The surface we are looking at is a mostly helical patch on a DUF982 domain-containing protein from Agrobacterium. It offers a cluster of hydrophobic side chains, with a glutamate, an arginine and a loop proline nearby. The binder covering it was an antibody Fv, made of a VH and a VL chain.

Here is the target: MSGPSARWSAPVEFNFPSNGSYEVGGPFEALVHMTEQWPAVQGPNFVRARSACRAALAGHKSVDDARTAFEAAVAEARHRH

And here is the starting Fv: VH: QVQLQESGPGLVKPSETLSLTCTVSGFPVSSADNHWVRQAPGKGLEWLGVISKSGKTNYNTPFTSRLTISVDTSKNQFSLKLSSVTAADTAVYYCARDHKVTIEHWGQGTLVTVSS VL: EIVLTQSPDFQSVTPKEKVTITCRASQSVVIFVHWYQQKPDQSPKLLIKHIKILWSGIPSRFSGSGSGTDFTLTINSLEAEDAATYYCQQNEKKPYTFGQGTKLEIK

Predicted complex (target, then binder):
């Protein structure tokens, strides 16, 4: 399924030490979160995740691929702390 | 709570510079992107430009040669200057605050009339 | 520049009807479209950000949908106070642009 209603079978759950915990259930919510609430310094996995979530919302990439890319971006952001 | 208030002259003569100031209260002016938007009488909304948190400016294409947006953090204000005005610049001018990549708060608007 | 075209320009509506306003972008804006309401002699007010996220204090009769280039604002059961002009706006790509507006009037 594509579009803003697309969901992952399980949400991505994570925290950032200064911001608390989050639960992100699909590529729409992921893209909103990356736009509004991401740490200021952004690495290559952030760029890939943003691109993958945009593509999944357009129906050009699977939601599973976007989930994997988003998880890598989360791990990247956490390592910078 | 965030409040924005435009101030400046309501009447400006043709060929002169329109100058407006937006006073921000509730949060530092530097904590958000700050926009100017205008609306000619009976017409739609027209985005003029933005000054980002970092101080970078972006102006709508027709205004790149006439528009300056600036910020004064000591007064918690940002400002608009539009040079060489004509009757076509008669509009209500809004300042607006974009904290999370979306304009969330608008000033009340101030009418500026360009007339001899 | 991304042009946003709204339809209709103008609609006369009866209270309690469902109202649909469309916004079409000349190129994809992904999710970066927002809806504003402007009542006469008032500032615009944010209704919906990012296609479908209702802003704080906005009644649940308002909803948004769409993707890519085609977006819709829906008022499920129109109230008299909803008479206003509605604008879509994109901030995917500078310069940021507004649709031309849709004016709703009460019959």
């Amino acid at each position: 399924m594509s579009g803003p209603s697309a969901r992952w079978s399980a949400p991505v759950e994570f925290n950032f030490p200064s911001n608390g915990s989050y639960e992100v259930g699909g590529p729409f919510e992921a893209l909103v979160h990356m736009t509004e609430q991401w740490p200021a310094v952004q690495g290559p996995n952030f760029v890939r995740a943003r691109s993958a979530c945009r593509a999944a919302l357009a129906g050009h990439k699977s939601v599973d691929d976007a989930r994997t890319a988003f998880e890598a971006a989360v791990a990247e952001a956490r390592h910078r702390h | 709570q965030v409040q924005l208030q435009e101030s400046g002259p309501g009447l400006v003569k043709p060929s002169e510079t329109l100058s407006l100031t937006c006073t921000v209260s509730g949060f530092p002016v530097s904590s958000a992107d700050n926009h100017w938007v205008r609306q000619a009488p009976g017409k739609g909304l027209e985005w003029l430009g933005v000054i980002s948190k970092s101080g970078k400016t972006n102006y709508n294409t027709p205004f790149t040669s006439r528009l300056t947006i600036s910020v004064d953090t000591s007064k918690n204000q940002f400002s608009l200057k539009l040079s060489s005005v004509t009757a076509a610049d008669t509009a209500v001018y809004y300042c607006a605050r974009d904290h999370k990549v979306t304009i969330e708060h608008w000033g009340q608007g101030t009418l500026v009339t360009v007339s001899s | 520049e991304i042009v946003l075209t709204q339809s209709p320009d103008f609609q006369s509506v009866t209270p309690k009807e469902k109202v649909t306003i469309t916004c079409r972008a000349s190129q994809s804006v992904v999710i970066f479209v927002h809806w504003y309401q402007q009542k006469p002699d008032q500032s615009p007010k944010l209704l919906i950000k990012h296609i479908k996220i209702l802003w704080s204090g906005i009644p649940s009769r308002f909803s948004g949908s769409g993707s890519g280039t085609d977006f819709t604002l829906t008022i499920n059961s129109l109230e008299a106070e909803d008479a206003a002009t509605y604008y879509c706006q994109q901030n995917e790509k500078k310069p940021y642009t507004f649709g031309q507006g849709t004016k709703l009037e009460i019959k």

Numbering runs sequentially along each chain, rather than by an antibody scheme, and binder residues are marked VH or VL. All the structures and binding effects I will describe were computed, and would need confirming by experiment.

At the start, VL supplied most of the interface, covering target F28, L31 and V32 and reaching P4, T35, E36 and R54. From VH, CDR-H3 met target T35 and E36. Each variant made one substitution in the best design so far, which I will call the template.

## Variant 1: VL K52N

VL K52N was predicted to be highly detrimental to binding relative to the template. This CDR-L2 lysine had lain against target P4 and F28 and hydrogen-bonded to the P4 backbone. With asparagine, the Fv could not be placed reliably. The shorter side chain presumably lacked the reach for those contacts.

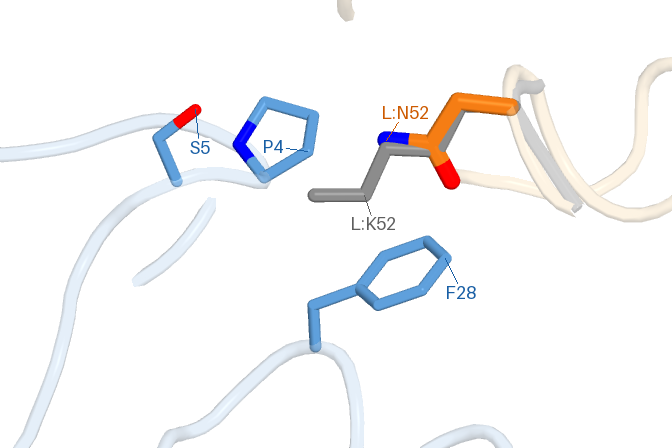
VL K52N, laid onto the earlier design's pose, with the old side chain in gray, the new one in orange and target P4, S5 and F28 in blue. Only one of the repeated predictions is pictured each time, with dashes for its possible hydrogen bonds; a bond that most other predictions lack is treated as absent in the text.

## Variant 2: VL E92H

Versus the template, the VL E92H variant was expected to be much the weaker binder. The glutamate, in CDR-L3, had formed a salt bridge with target R54, and no trustworthy complex emerged once it was replaced. A mostly neutral histidine was probably a poor partner for the positive arginine.

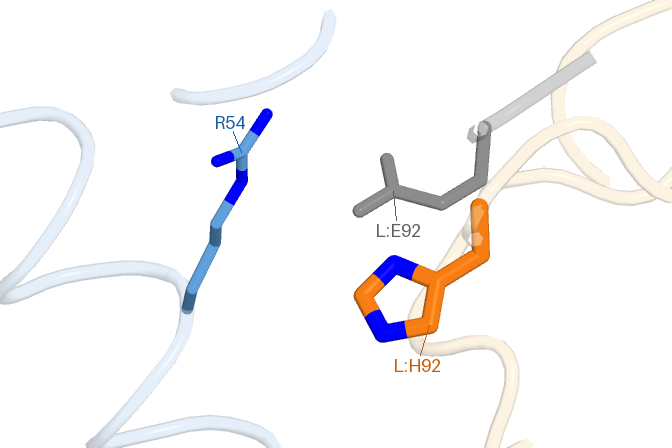
VL E92H, shown with target R54.

## Variant 3: VL F32T

The VL F32T substitution left predicted affinity about the same. In CDR-L1, the phenylalanine had rested on target L31 and T35, whereas threonine only grazed T35. Elsewhere, VL I31 gained contact with target V32, and VL E92 lost its salt bridge. These shifts may have offset one another, and the template kept its phenylalanine.

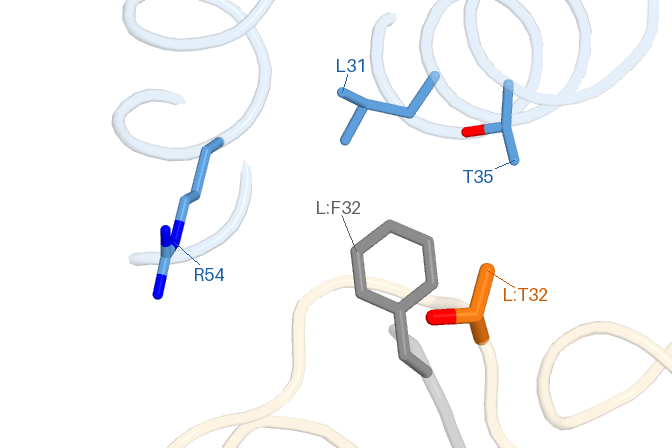
VL F32T, with target L31, T35 and R54.

## Variant 4: VL H50Y

In the modelling, VL H50Y looked like a better binder than the template. The CDR-L2 histidine had already touched target F28 and V32 and hydrogen-bonded to E36. Tyrosine preserved all of that and also packed against E36, so its longer, hydroxyl-tipped side chain apparently suited this boundary between hydrophobic and charged surface. This variant became the template.

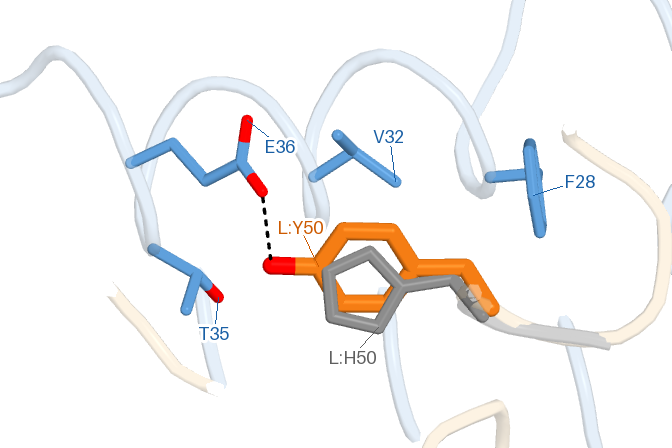
VL H50Y, with target F28, V32, T35 and E36.

## Variant 5: VL E92Y

Relative to the new template, VL E92Y was predicted to bind far worse. The glutamate that paired with target R54 gave way to a bulky, uncharged ring, and the binding geometry became uncertain. Lost charge, added bulk or both could have been responsible.

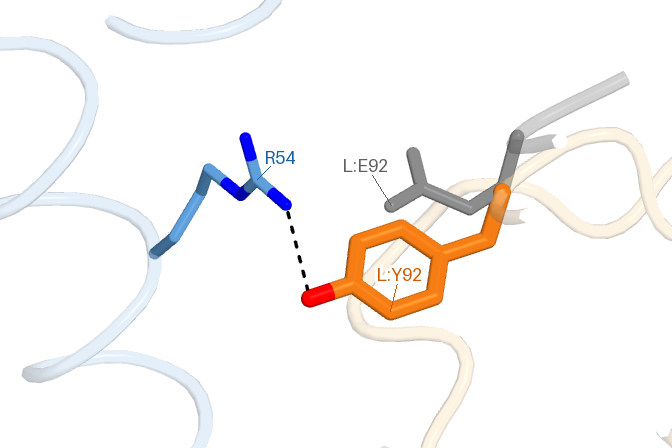
A close view of VL E92Y and target R54.

## Variant 6: VH E104K

VH E104K was computed to be beneficial for binding compared with the template. Neither residue at this CDR-H3 position held a steady contact with the target, so the contacts did not explain the gain. Reversing the charge might have altered longer-range electrostatics or the shape of the loop. The lysine was carried forward alongside VL H50Y.

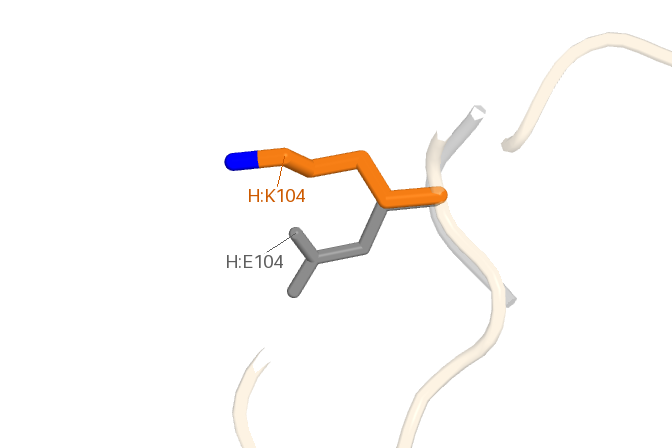
VH E104K, with no target residue near enough to be drawn.

## Variant 7: VL I31Y

Against that template, VL I31Y was modelled as by far the weaker binder. The CDR-L1 isoleucine had nestled against target F28 and L31, while the tyrosine variant found no convincing placement. I would infer that this hydrophobic spot suited a compact aliphatic group better than a large ring with a polar tip.

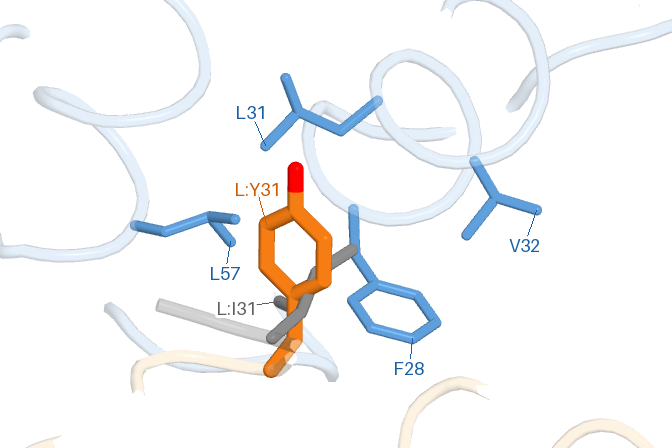
VL I31Y, with target F28, L31, V32 and L57.

## Variant 8: VL Y50A

The VL Y50A substitution severely compromised predicted affinity. The template's tyrosine had spanned target F28, V32 and E36, and with alanine the complex was no longer well defined. A lone methyl group could hardly have covered that surface, and it offered no hydrogen bond to E36.

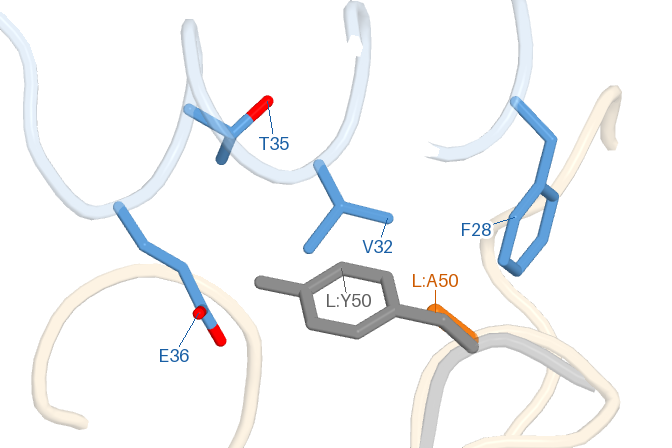
VL Y50A, shown with target F28, V32, T35 and E36.

## Variant 9: VL K49G

VL K49G looked, by prediction, like a much worse binder than the template. Although it belonged to the framework, this lysine had formed a salt bridge with target E36. Glycine made no lasting contact. Losing the charge pair was a likely cause, and glycine may also have loosened the backbone leading into CDR-L2.

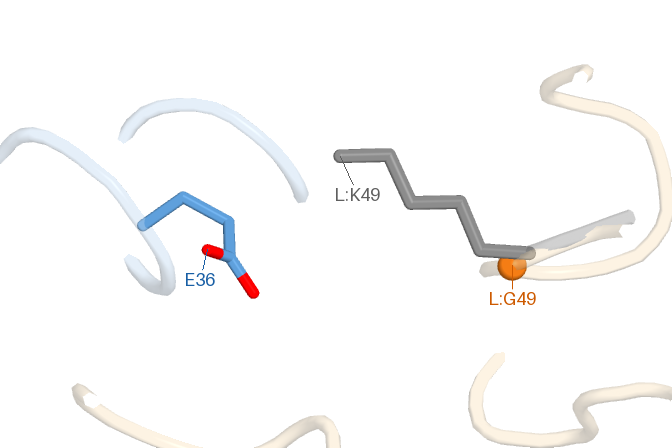
A close view of VL K49G and target E36.

## Variant 10: VL K49H

Relative to the template, VL K49H was expected to bind worse. Histidine, too, lost the bridge to target E36 and put no steady contact in its place. The penalty was smaller than with glycine, which suggested that having a side chain helped, but that a long, positive one served best.

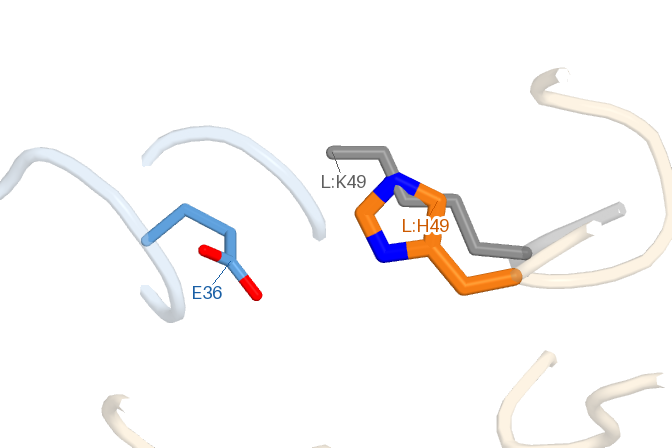
VL K49H, shown with target E36.

## Variant 11: VL I53W

VL I53W was predicted to harm binding greatly compared with the template. This CDR-L2 isoleucine had contacted both target F28 and V32, but tryptophan retained only F28. The broad, rigid indole probably could not settle where the branched side chain had, so more hydrophobic bulk bought a poorer fit.

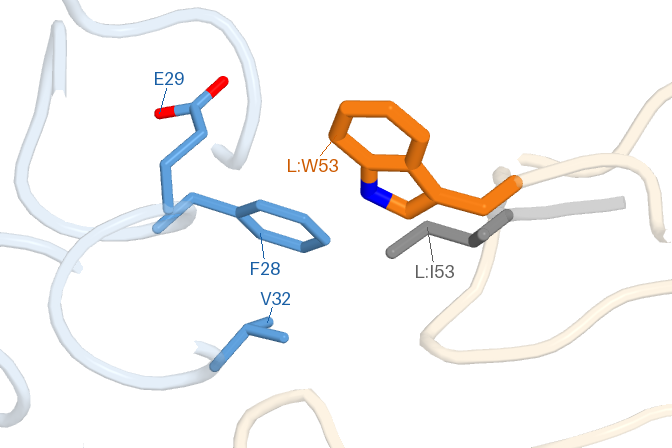
VL I53W, with target F28, E29 and V32.

## Variant 12: VH K100R

Versus the template, VH K100R was computed to be about an equally good binder. Lysine and arginine both leaned on target E36 from CDR-H3, and either long, positive side chain seemed adequate beside that acid. The lysine stayed.

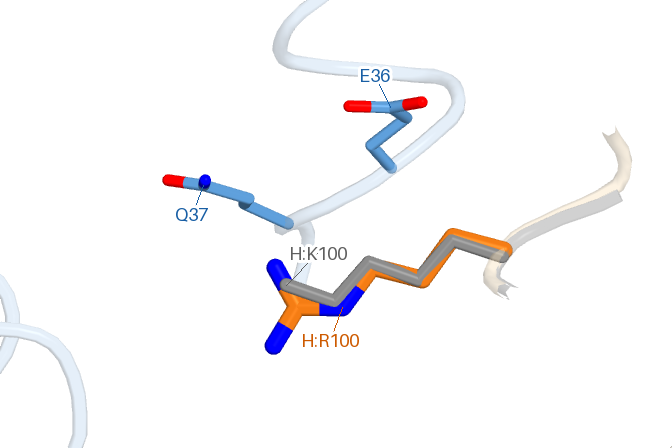
VH K100R, with target E36 and Q37.

## Variant 13: VL Y50H

The VL Y50H substitution, which restored the starting residue, sharply reduced predicted affinity relative to the template. Histidine still touched target V32 and E36 and kept the hydrogen bond, but here it lost F28. VH V101 picked up a contact with target E36, evidently without compensating. Histidine had reached F28 in the starting design, so that loss may be only part of the explanation, but both comparisons favored tyrosine.

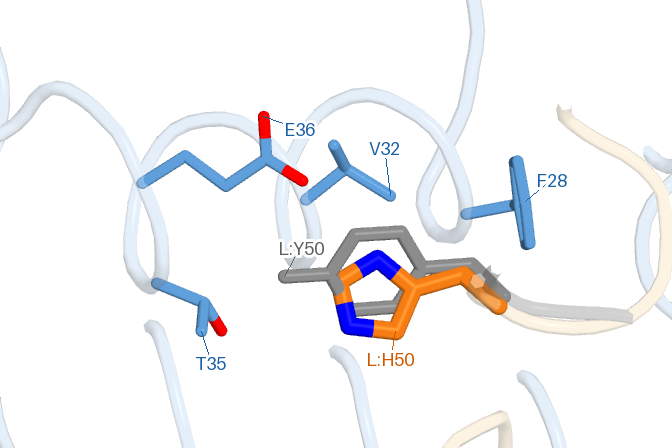
VL Y50H, with target F28, V32, T35 and E36.

## Variant 14: VL F32W

As modelled, VL F32W looked like a worse binder than the template. By now the phenylalanine only brushed target T35 and R54. Tryptophan lay against target L31 instead, and VL I31 gained contact with target V32. Those contacts did not account for the decline, though the larger ring may have been awkward to accommodate.

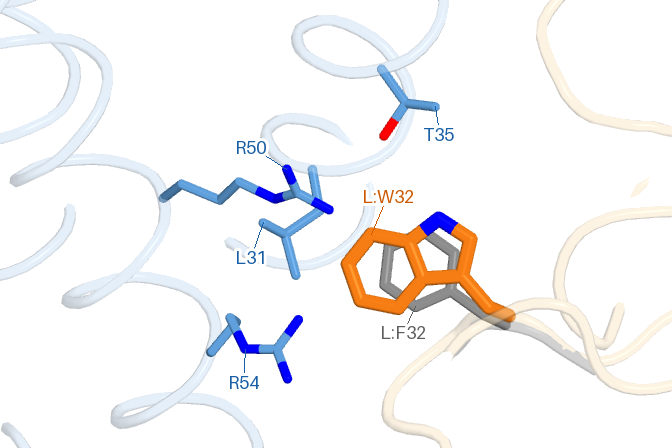
VL F32W, with target L31, T35, R50 and R54.

## Variant 15: VL Y50I

Relative to the template, VL Y50I was predicted to bind much more weakly. No dependable arrangement of the complex was found. Isoleucine had neither the ring that had covered target F28 and V32 nor a group to hydrogen-bond with E36, so hydrophobicity alone seemed insufficient here.

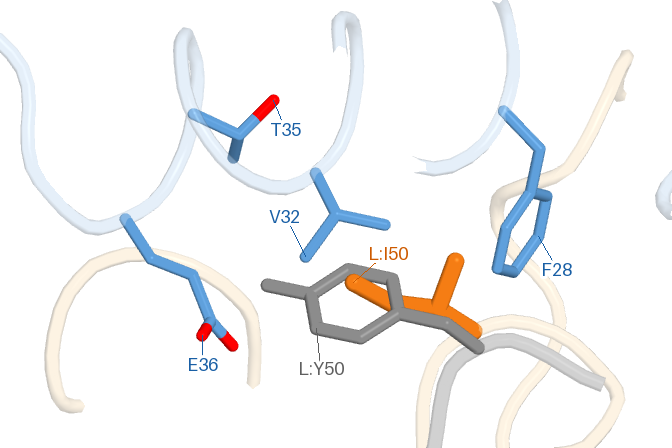
VL Y50I, shown with target F28, V32, T35 and E36.

## Variant 16: VL E92Q

VL E92Q was expected to be detrimental to binding compared with the template. Glutamine still reached target R54, but through a hydrogen bond in place of the salt bridge. The setback was milder than with histidine or tyrosine, suggesting that glutamate's shape and its charge each contributed.

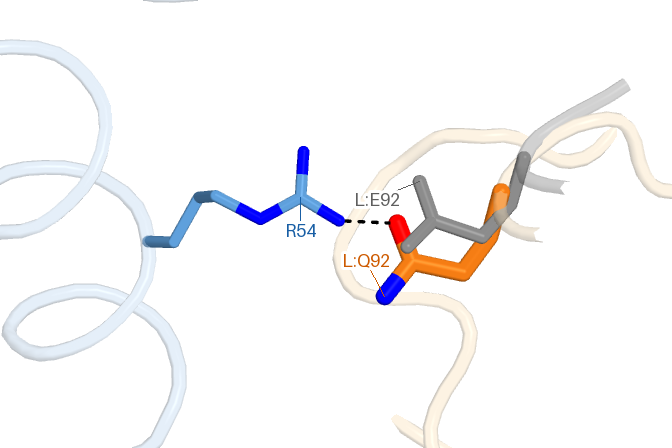
A close view of VL E92Q and target R54.

## Variant 17: VH V101H

Versus the template, VH V101H was predicted to be the stronger binder. Both valine and histidine sat against target T35 from CDR-H3, so no new contact explained the difference. A flat, polar ring may simply have matched the partly polar threonine better. The substitution was kept.

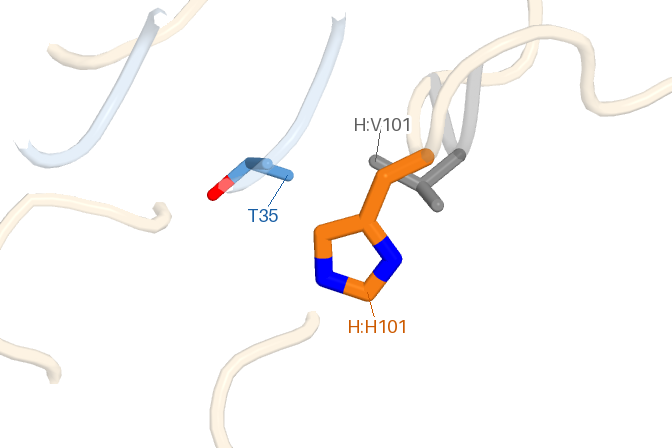
VH V101H, shown with target T35.

## The resulting design and the target's preferences

The best design overall combined VL H50Y + VH E104K + VH V101H. It was predicted to bind far better than the starting Fv, and its interface was modelled with confidence.

Here is its sequence: VH: QVQLQESGPGLVKPSETLSLTCTVSGFPVSSADNHWVRQAPGKGLEWLGVISKSGKTNYNTPFTSRLTISVDTSKNQFSLKLSSVTAADTAVYYCARDHKHTIKHWGQGTLVTVSS VL: EIVLTQSPDFQSVTPKEKVTITCRASQSVVIFVHWYQQKPDQSPKLLIKYIKILWSGIPSRFSGSGSGTDFTLTINSLEAEDAATYYCQQNEKKPYTFGQGTKLEIK

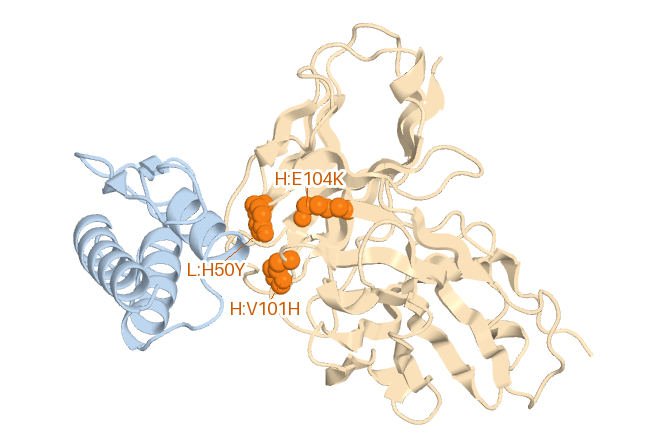
The whole final complex, with the target in pale blue, the binder in pale orange and the side chains that differ from the start as orange spheres.

So what did this target want from a binder? Over its hydrophobic cluster of F28, L31 and V32, the predictions favored compact, branched side chains at VL I31 and VL I53. They preferred tyrosine at VL 50, where one residue could both cover hydrophobic surface and hydrogen-bond to target E36. They also favored the long VL K52, which reached target F28 and the P4 backbone.

Around that core, the predictions favored complementary charges: VL K49 for target E36, and VL E92 for target R54. In CDR-H3, lysine or arginine served at VH 100, histidine was preferred to valine at VH 101, and lysine was preferred to glutamate at VH 104, despite making no steady contact.

The changes to avoid, on these predictions, were neutralizing either salt-bridge partner, shortening VL K52, trading away the tyrosine at VL 50, and putting larger aromatics at VL 31, 32 or 53. VL 32 tolerated a small threonine, but at none of those three positions was extra bulk expected to help.